User: The target is the Brix domain-containing protein from Candidatus Micrarchaeota, and the binder is a nanobody.
Target sequence: MYTTSRYASTETRELAKKMAKEKEEPYTARGKKTIDQLVDFARRKGEENITVVEEHEKKPTTFALIQIDELGRWKWKRG
Starting nanobody sequence: QVQLVESGGGLVQAGGSLRLSCVVSGSIPSYPAIGWYRQAPGKQRELVAAIVVDEYINYVDSVKGRFTISKDNAKKTVYLQMNSLKPEDTADYFCNLQILGDYVLRVWGQGTQVTVSS

This is the structural model for those sequences.
């Protein structure tokens, strides 16, 4: 599942949507959602991972991954 | 598998220019981002410039108008052209590649030192 950092620019949101479409995965707007709310949404969609498109100075720059376990616990997966 | 080899660092006078090169070798899956980071003594590593999905180019404010990131796909090389160099640009410069898979894999080069003297 794809989303963005909070208060993401139009460019960052459009990249997240494009990547979601290319991977045939859900996209959700970040809005004011907490990570717990994002995880609940991802689990309802059968997704075990959330890719977050992050920005620097309003431009998409880096990526982060949230992994969700079978108990609904989550952690950041950084390489 | 994937390796990054940086070159082009050195000692230069203020106002001078350098071009850094980062050669990407090995079997490369699709990657969303490649760029340059720098680390000055006693500071955290910071973004300098990045190319994201071959579409977005981002610069840190302190280098805008002086530095240019570009790439040559035929040579699998990413460049950082650094003009109007200042002593504040003195740092280790690192090439970085982000590969998106089951986790975010970040590949770093060994770094190349840039020293700008007054």
């Amino acid at each position: 599942m794809y989303t963005t950092s909070r208060y993401a620019s139009t460019e960052t949101r459009e990249l997240a949507k494009k990547m979601a479409k290319e991977k045939e995965e859900p996209y959700t707007a970040r809005g004011k959602k907490t990570i717990d709310q994002l995880v609940d949404f991802a689990r309802r969609k059968g997704e075990e991972n959330i890719t977050v498109v992050e920005e620097h100075e309003k431009k998409p720059t880096t990526f982060a991954l949230i992994q969700i376990d079978e108990l609904g616990r989550w952690k950041w997966k950084r390489g | 598998q994937v390796q990054l080899v940086e070159s082009g660092g050195g000692l230069v006078q203020a106002g001078g220019s350098l071009r850094l090169s980062c050669v990407v070798s090995g079997s490369i899956p699709s990657y969303p981002a490649i760029g340059w980071y720098r680390q000055a003594p006693g500071k955290q590593r910071e973004l300098v410039a990045a190319i994201v999905v071959d579409e977005y180019i981002n610069y840190v404010d302190s280098v805008k108008g002086r530095f240019t990131i570009s790439k040559d796909n035929a040579k699998k090389t990413v460049y950082l052209q650094m003009n109007s160099l200042k002593p504040e640009d003195t740092a280790d410069y690192f090439c970085n590649l982000q590969i998106l898979g089951d986790y975010v894999l970040r590949v770093w080069g060994q770094g190349t030192q840039v020293t700008v003297s007054s």
The structures here are computed, and so is every verdict on whether a change helps, hurts or leaves binding alone; none of it is measured. The first variant makes two replacements in the nanobody's CDR2, Y56V and N58K. How does it compare with the starting design?

Reply: It is less likely to bind, by the model, so the starting design remains the incumbent. In that design, Y56 lies against the target's L15 and P60. N58 hydrogen-bonds through its side chain to T61 and to the backbone of H56, and also touches K59. The model settles on no reliable pose for the variant, so its new contacts can't be read. A likely reason is that valine is too small to replace the tyrosine's broad ring, but the two replacements aren't separated.

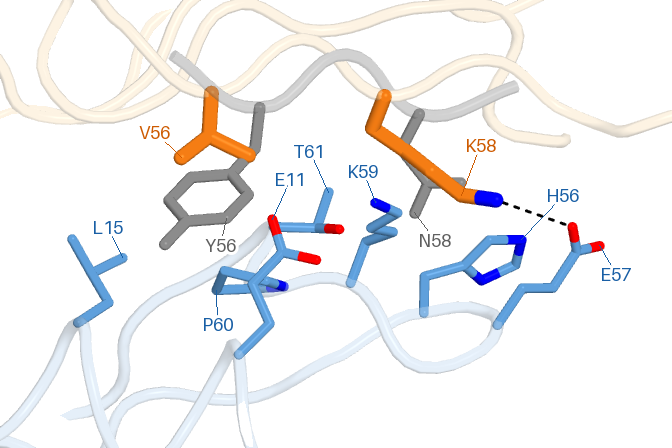
Y56V and N58K beside the target's L15, H56, K59, P60 and T61, with the old side chains gray, the new ones orange and the target blue. These views use one predicted model apiece and draw its polar contacts as dashes; the text counts only contacts that most of the models share.

User: Next, V53I and I57G, also in CDR2. What does this pair do?

Reply: The pair is predicted to be deleterious, and the incumbent stays. V53 rests on the target's L15, while I57 only grazes K59. V53I keeps the side chain greasy and adds a little bulk; I57G removes a side chain altogether. Again the modelled pose is unreliable. The old contacts are too modest to explain the result or to say which replacement matters more.

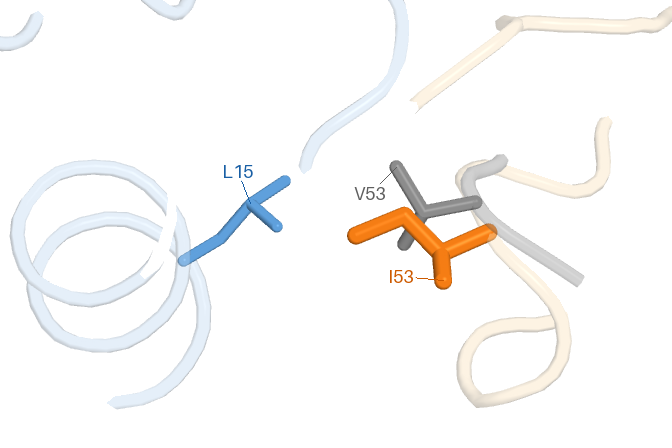
V53I beside the target's L15.

User: What about V52L with I57V? Both swap one greasy side chain for another.

Reply: This variant underperforms the incumbent in silico, and neither replacement is kept. V52 sits in CDR2 against the target's T61 and F63, so it is more central than I57, which has only that slight contact with K59. No dependable pose emerges. Perhaps leucine is a little too large for the valine's place, but the contacts can't confirm it.

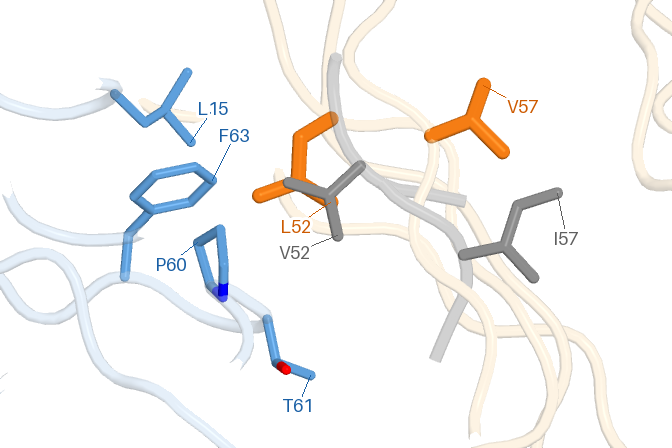
V52L and I57V near the target's L15, P60, T61 and F63.

User: Moving to CDR3, the next variant combines L100S and Y103K. How does it fare?

Reply: It is inferior by the score, so the starting design is still the incumbent. L100 lies against the target's T51, and Y103 covers K77 and G79. L100S swaps a greasy side chain for a small polar one, and Y103K brings in a positive charge. With no trustworthy pose, the cause is uncertain, but a lysine beside the target's own positive K77 is expected to be repelled.

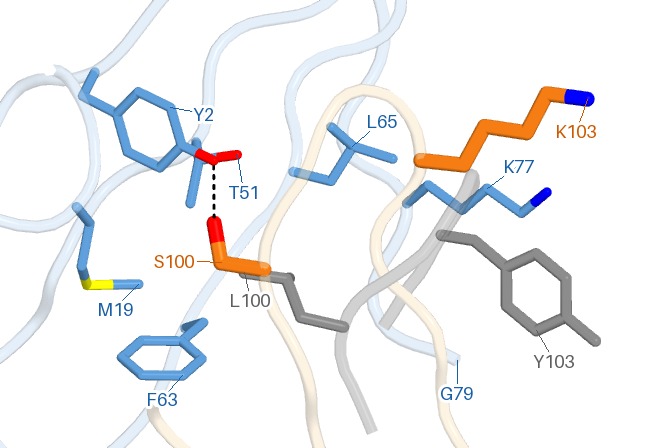
L100S and Y103K near the target's T51, F63, K77 and G79.

User: The next variant carries four replacements: V53K in CDR2, and D102N, Y103T and V104L in CDR3.

Reply: It is more likely to bind, by the model, and all four replacements carry forward into a new incumbent. K53 still touches the target's L15, and it adds M19 and a salt bridge with E22. N102 makes only light contacts, now with N49, L65 and Q67. T103 gives up the tyrosine's contacts with K77 and G79. L104 keeps F63 and gains R78, but loses A64, L65 and a backbone hydrogen bond with G79. The nanobody's R106, unchanged, gains contacts with R78 and G79. The opposite charges of K53 and E22 plausibly help, though the four replacements can't be credited separately.

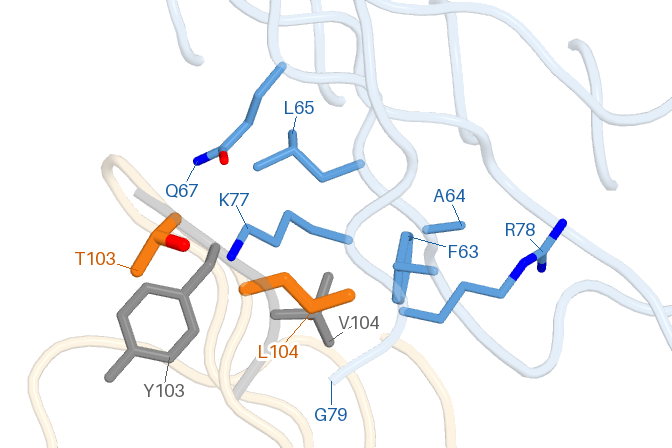
Y103T and V104L near the target's F63, L65, K77, R78 and G79.

User: On that incumbent, P32A in CDR1 joins R106D in CDR3. What happens?

Reply: The pair is predicted to be beneficial, and both replacements are kept. The local contacts actually thin out: A32 touches the target's F63 more lightly than P32 did, and D106 loses R106's hydrogen bonds to the backbone of F63 and R78, keeping only slight contact with R78 and G79. Elsewhere, the nanobody's Y31 now reaches M19 and E22, with a hydrogen bond to E22. One possible reason for the gain is that R106D removes a positive charge from beside the target's positive R78. Which replacement matters more is unknown.

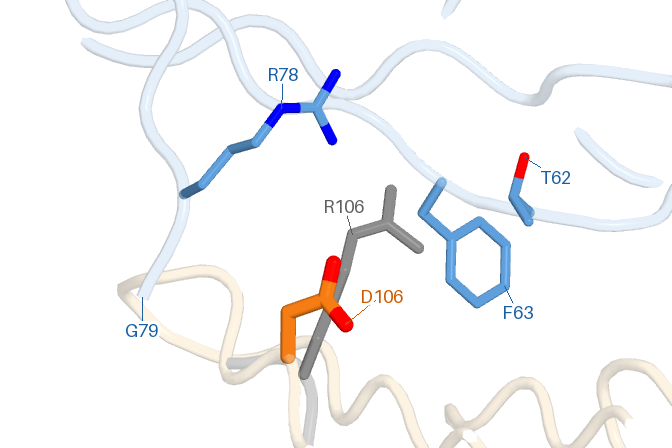
R106D near the target's F63, R78 and G79.

User: Then four at once: I57A and N58D in CDR2, with L100V and L105A in CDR3.

Reply: This variant is far less likely to bind, by the model, and the incumbent stands. I57 and L105 make only slight contacts, with the target's K59 and G79. N58 and L100 do more: N58 holds its hydrogen bonds to T61 and the H56 backbone, and L100 now lies against both T51 and F63. The variant has no reliable pose. Valine's shorter side chain may reach less of T51 and F63 than leucine does, but four replacements together leave the blame shared.

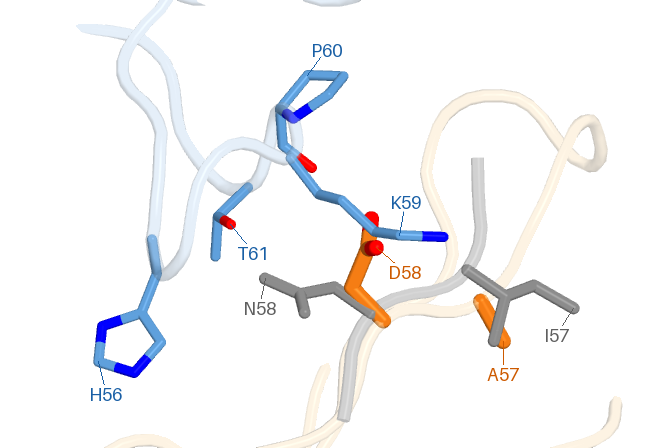
I57A and N58D, laid onto the earlier design's pose, near the target's H56, K59, P60 and T61.

User: How does Y59N, at the edge of CDR2, do together with L100E?

Reply: It is far inferior by the score, and neither replacement is adopted. Y59 has only a slight contact with the target's E57, whereas L100 is set against T51 and F63. The pose is lost, so the comparison rests on the old contacts. The likelier problem is L100E, which puts a negative charge where a greasy side chain meets the phenylalanine.

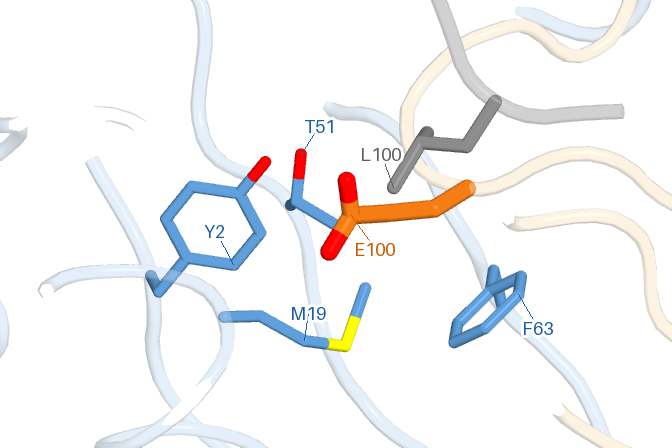
L100E, laid onto the earlier design's pose, near the target's M19, T51 and F63.

User: Next come Y56H and Y59L, both in CDR2.

Reply: The pair is predicted to be strongly deleterious, so the incumbent keeps both tyrosines. Y56 now touches the target's E11 as well as L15 and P60, while Y59 still only skims E57. No firm pose is found. Histidine's ring is smaller and more polar than tyrosine's, which probably suits L15 and P60 less well, but this variant alone can't clear Y59L.

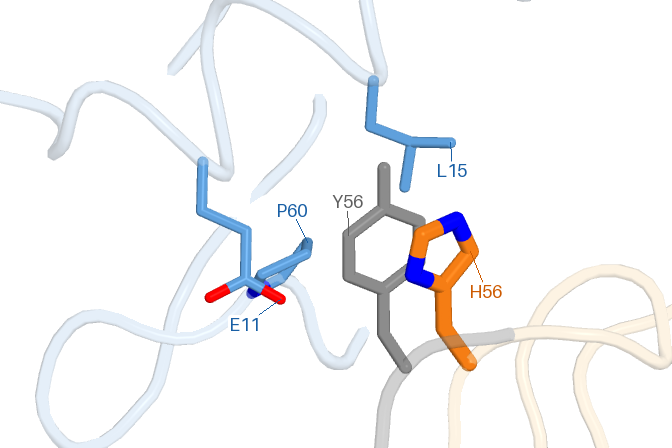
Y56H near the target's E11, L15 and P60.

User: What about N58W with L105Y, which adds a large aromatic ring at each position?

Reply: In silico, it underperforms the incumbent by a wide margin, and N58 and L105 stay. N58 is the busier position, with its hydrogen bonds to the target's T61 and H56 backbone and its contact with K59; L105 just brushes G79. The model again finds no dependable pose. Tryptophan is probably too bulky to stand in for the compact asparagine, though L105Y may contribute.

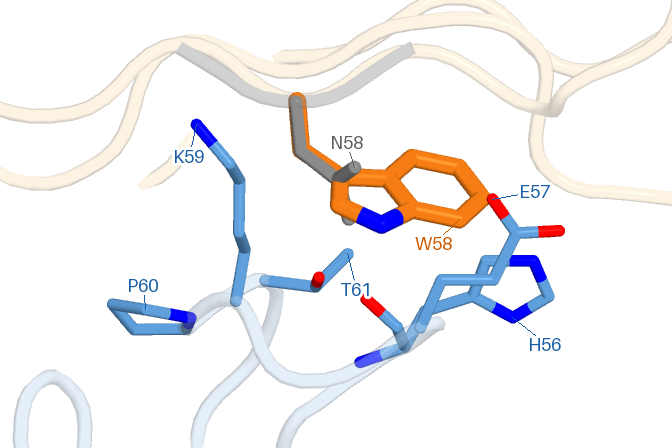
N58W, laid onto the earlier design's pose, near the target's H56, K59, P60 and T61.

User: Y31F in CDR1 now comes with Y56M in CDR2. Does the variant hold up?

Reply: It is far less likely to bind, by the model, and the incumbent is unchanged. This time the contacts can be read. Y31 touches the target's M19, E22 and K23, and hydrogen-bonds to E22 and the M19 backbone; F31 has no lasting contact at all. M56 still meets E11, L15 and P60, so its contacts show no reason for the drop. Phenylalanine lacks tyrosine's hydroxyl, which may explain the lost hydrogen bonds, but Y56M can't be excluded as a cause.

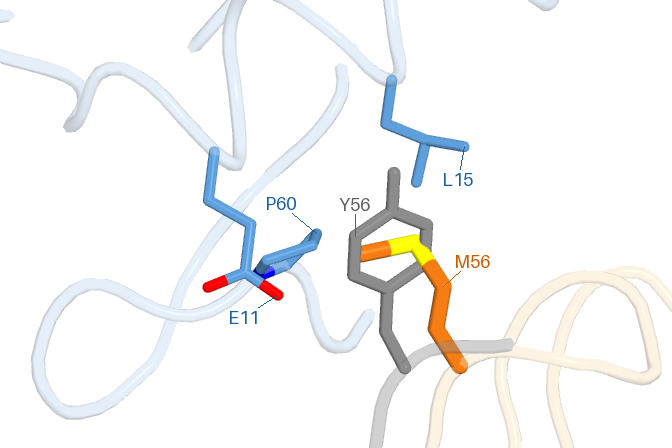
Y56M near the target's E11, L15 and P60.

User: The next variant takes position 53 back to valine, K53V, and adds Q98I in CDR3.

Reply: The variant is predicted to be deleterious, so K53 and Q98 remain. V53 still touches the target's L15 and M19, and gains F63, but the salt bridge with E22 is gone. I98 meets F63 yet loses the hydrogen bond that Q98's side chain makes to the F63 backbone. In both places a greasy side chain replaces a polar link, which is a plausible reason for the decline.

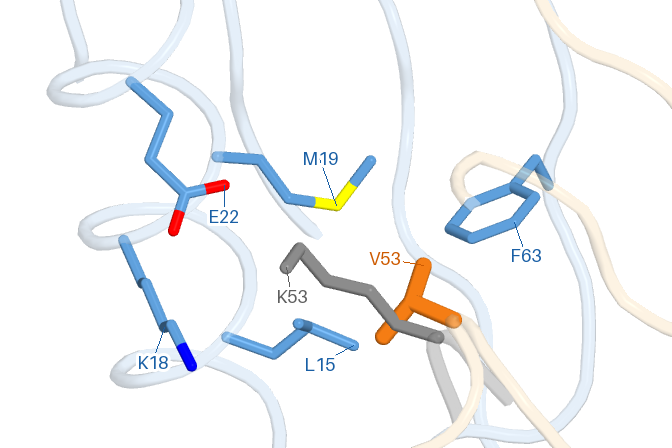
K53V near the target's L15, K18, M19, E22 and F63.

User: And P29S in CDR1 with Y59L in CDR2?

Reply: Together they outperform the incumbent in silico, and both carry forward. The contacts don't explain why. Position 29 has no steady contact with the target before or after, and L59 gives up even the tyrosine's slight touch on E57. The nanobody's V60 also loses its contact with H56. What the result does show is that Y59L is tolerated in this pairing, which makes Y56H the likelier culprit in the earlier variant that joined the two.

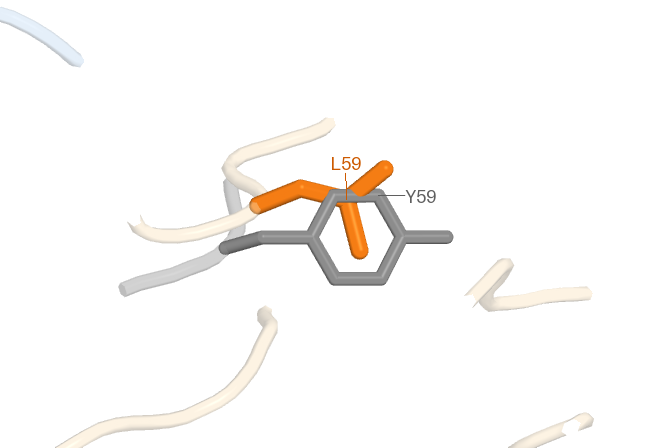
Y59L, with no target residue close enough to be drawn.

User: On the new incumbent, Y56E and N58E put two acids into CDR2. What is the verdict?

Reply: It is far inferior by the score, and the incumbent holds. Y56 offers its ring to the target's L15 and P60 and also touches E11, while N58 keeps its hydrogen bonds to T61 and the H56 backbone. The variant has no reliable pose. A glutamate at 56 would bring a negative charge near the target's negative E11, a probable source of repulsion, but the share due to N58E is unknown.

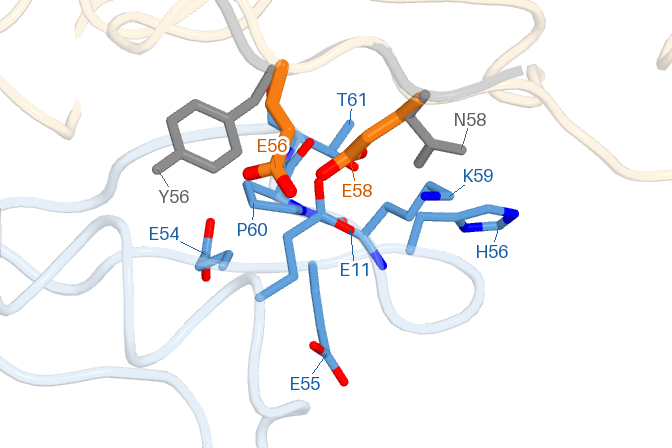
Y56E and N58E, laid onto the earlier design's pose, near the target's E11, H56, K59, P60 and T61.

User: Q98I returns, this time with N102L beside it in CDR3. How does that compare?

Reply: The pair is predicted to be strongly deleterious, so Q98 and N102 stay. Q98 touches the target's T62 and hydrogen-bonds to the F63 backbone, while N102 has only slight contacts with N49, L65 and Q67. The pose is not dependable. Isoleucine's side chain can't form the glutamine's hydrogen bond, which fits both variants carrying Q98I, though each has a second replacement.

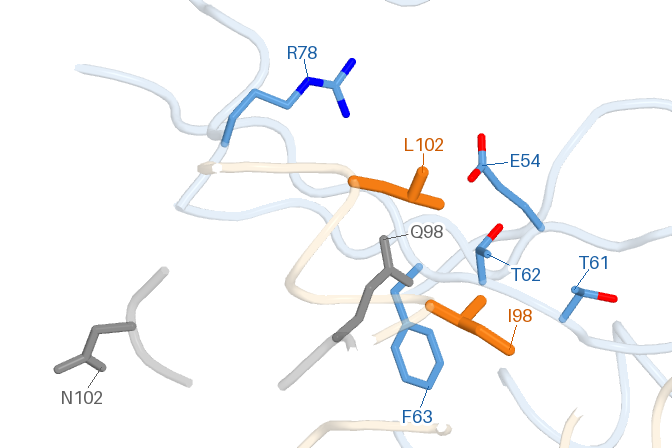
Q98I and N102L, laid onto the earlier design's pose, near the target's T61, T62, F63 and R78.

User: Now Y31D in CDR1 with V52A in CDR2.

Reply: This variant is less likely to bind, by the model, and neither replacement is kept. D31 gains a salt bridge with the target's K23 but loses tyrosine's hydrogen bond to E22 and sits near that like charge. A52 keeps T61 but drops the valine's contacts with L15, P60 and F63. Alanine's smaller side chain is a reasonable explanation for that loss, though the two effects aren't separated.

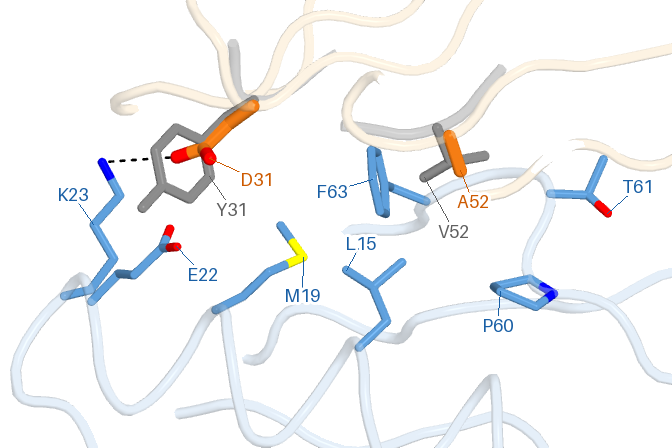
Y31D and V52A near the target's L15, E22, K23, P60, T61 and F63.

User: Which design is the overall best, then?

Reply: It is the incumbent that took on P29S and Y59L. Relative to the start, it carries P29S, P32A, V53K, Y59L, D102N, Y103T, V104L and R106D. It is predicted to be far superior to the starting design, with moderate confidence in its modelled interface.
Final nanobody sequence: QVQLVESGGGLVQAGGSLRLSCVVSGSISSYAAIGWYRQAPGKQRELVAAIVKDEYINLVDSVKGRFTISKDNAKKTVYLQMNSLKPEDTADYFCNLQILGNTLLDVWGQGTQVTVSS

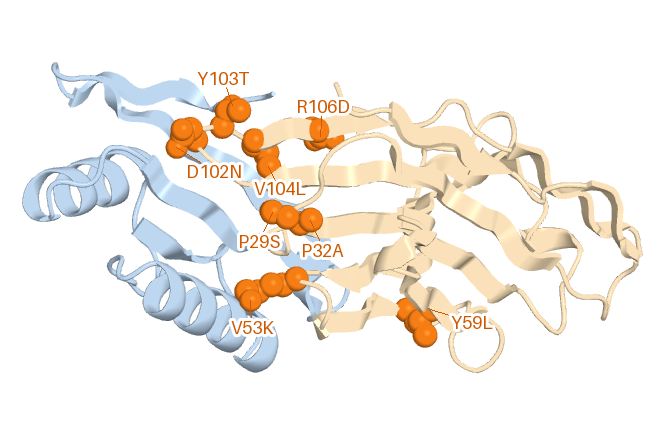
The whole final complex, with the target pale blue, the binder pale orange and the side chains that differ from the start shown as orange spheres.

User: What does this target want from a binder?

Reply: The predictions favor a greasy and aromatic core with polar links around it. At 56, keep tyrosine against the target's L15 and P60: valine, histidine, methionine and glutamate all appear in losing variants. At 52, valine looks better than leucine or alanine, and at 100, leucine suits T51 and F63 better than serine, valine or glutamate.

The polar positions are specific. N58 calls for a compact, neutral amide, since lysine, aspartate, tryptophan and glutamate all lose. Q98 seems worth keeping for its hydrogen bond to the F63 backbone, and Y31 for its contacts around M19 and E22. Lysine at 53 can pair with E22. E55 forms a salt bridge with K18, but no variant tests it.

Avoid acids at 56 and 100, and be wary of positive charge near the target's K77 and R78. Position 59 is more forgiving. Nearly all of this comes from replacements made together, so these are leanings to test one at a time, not settled rules.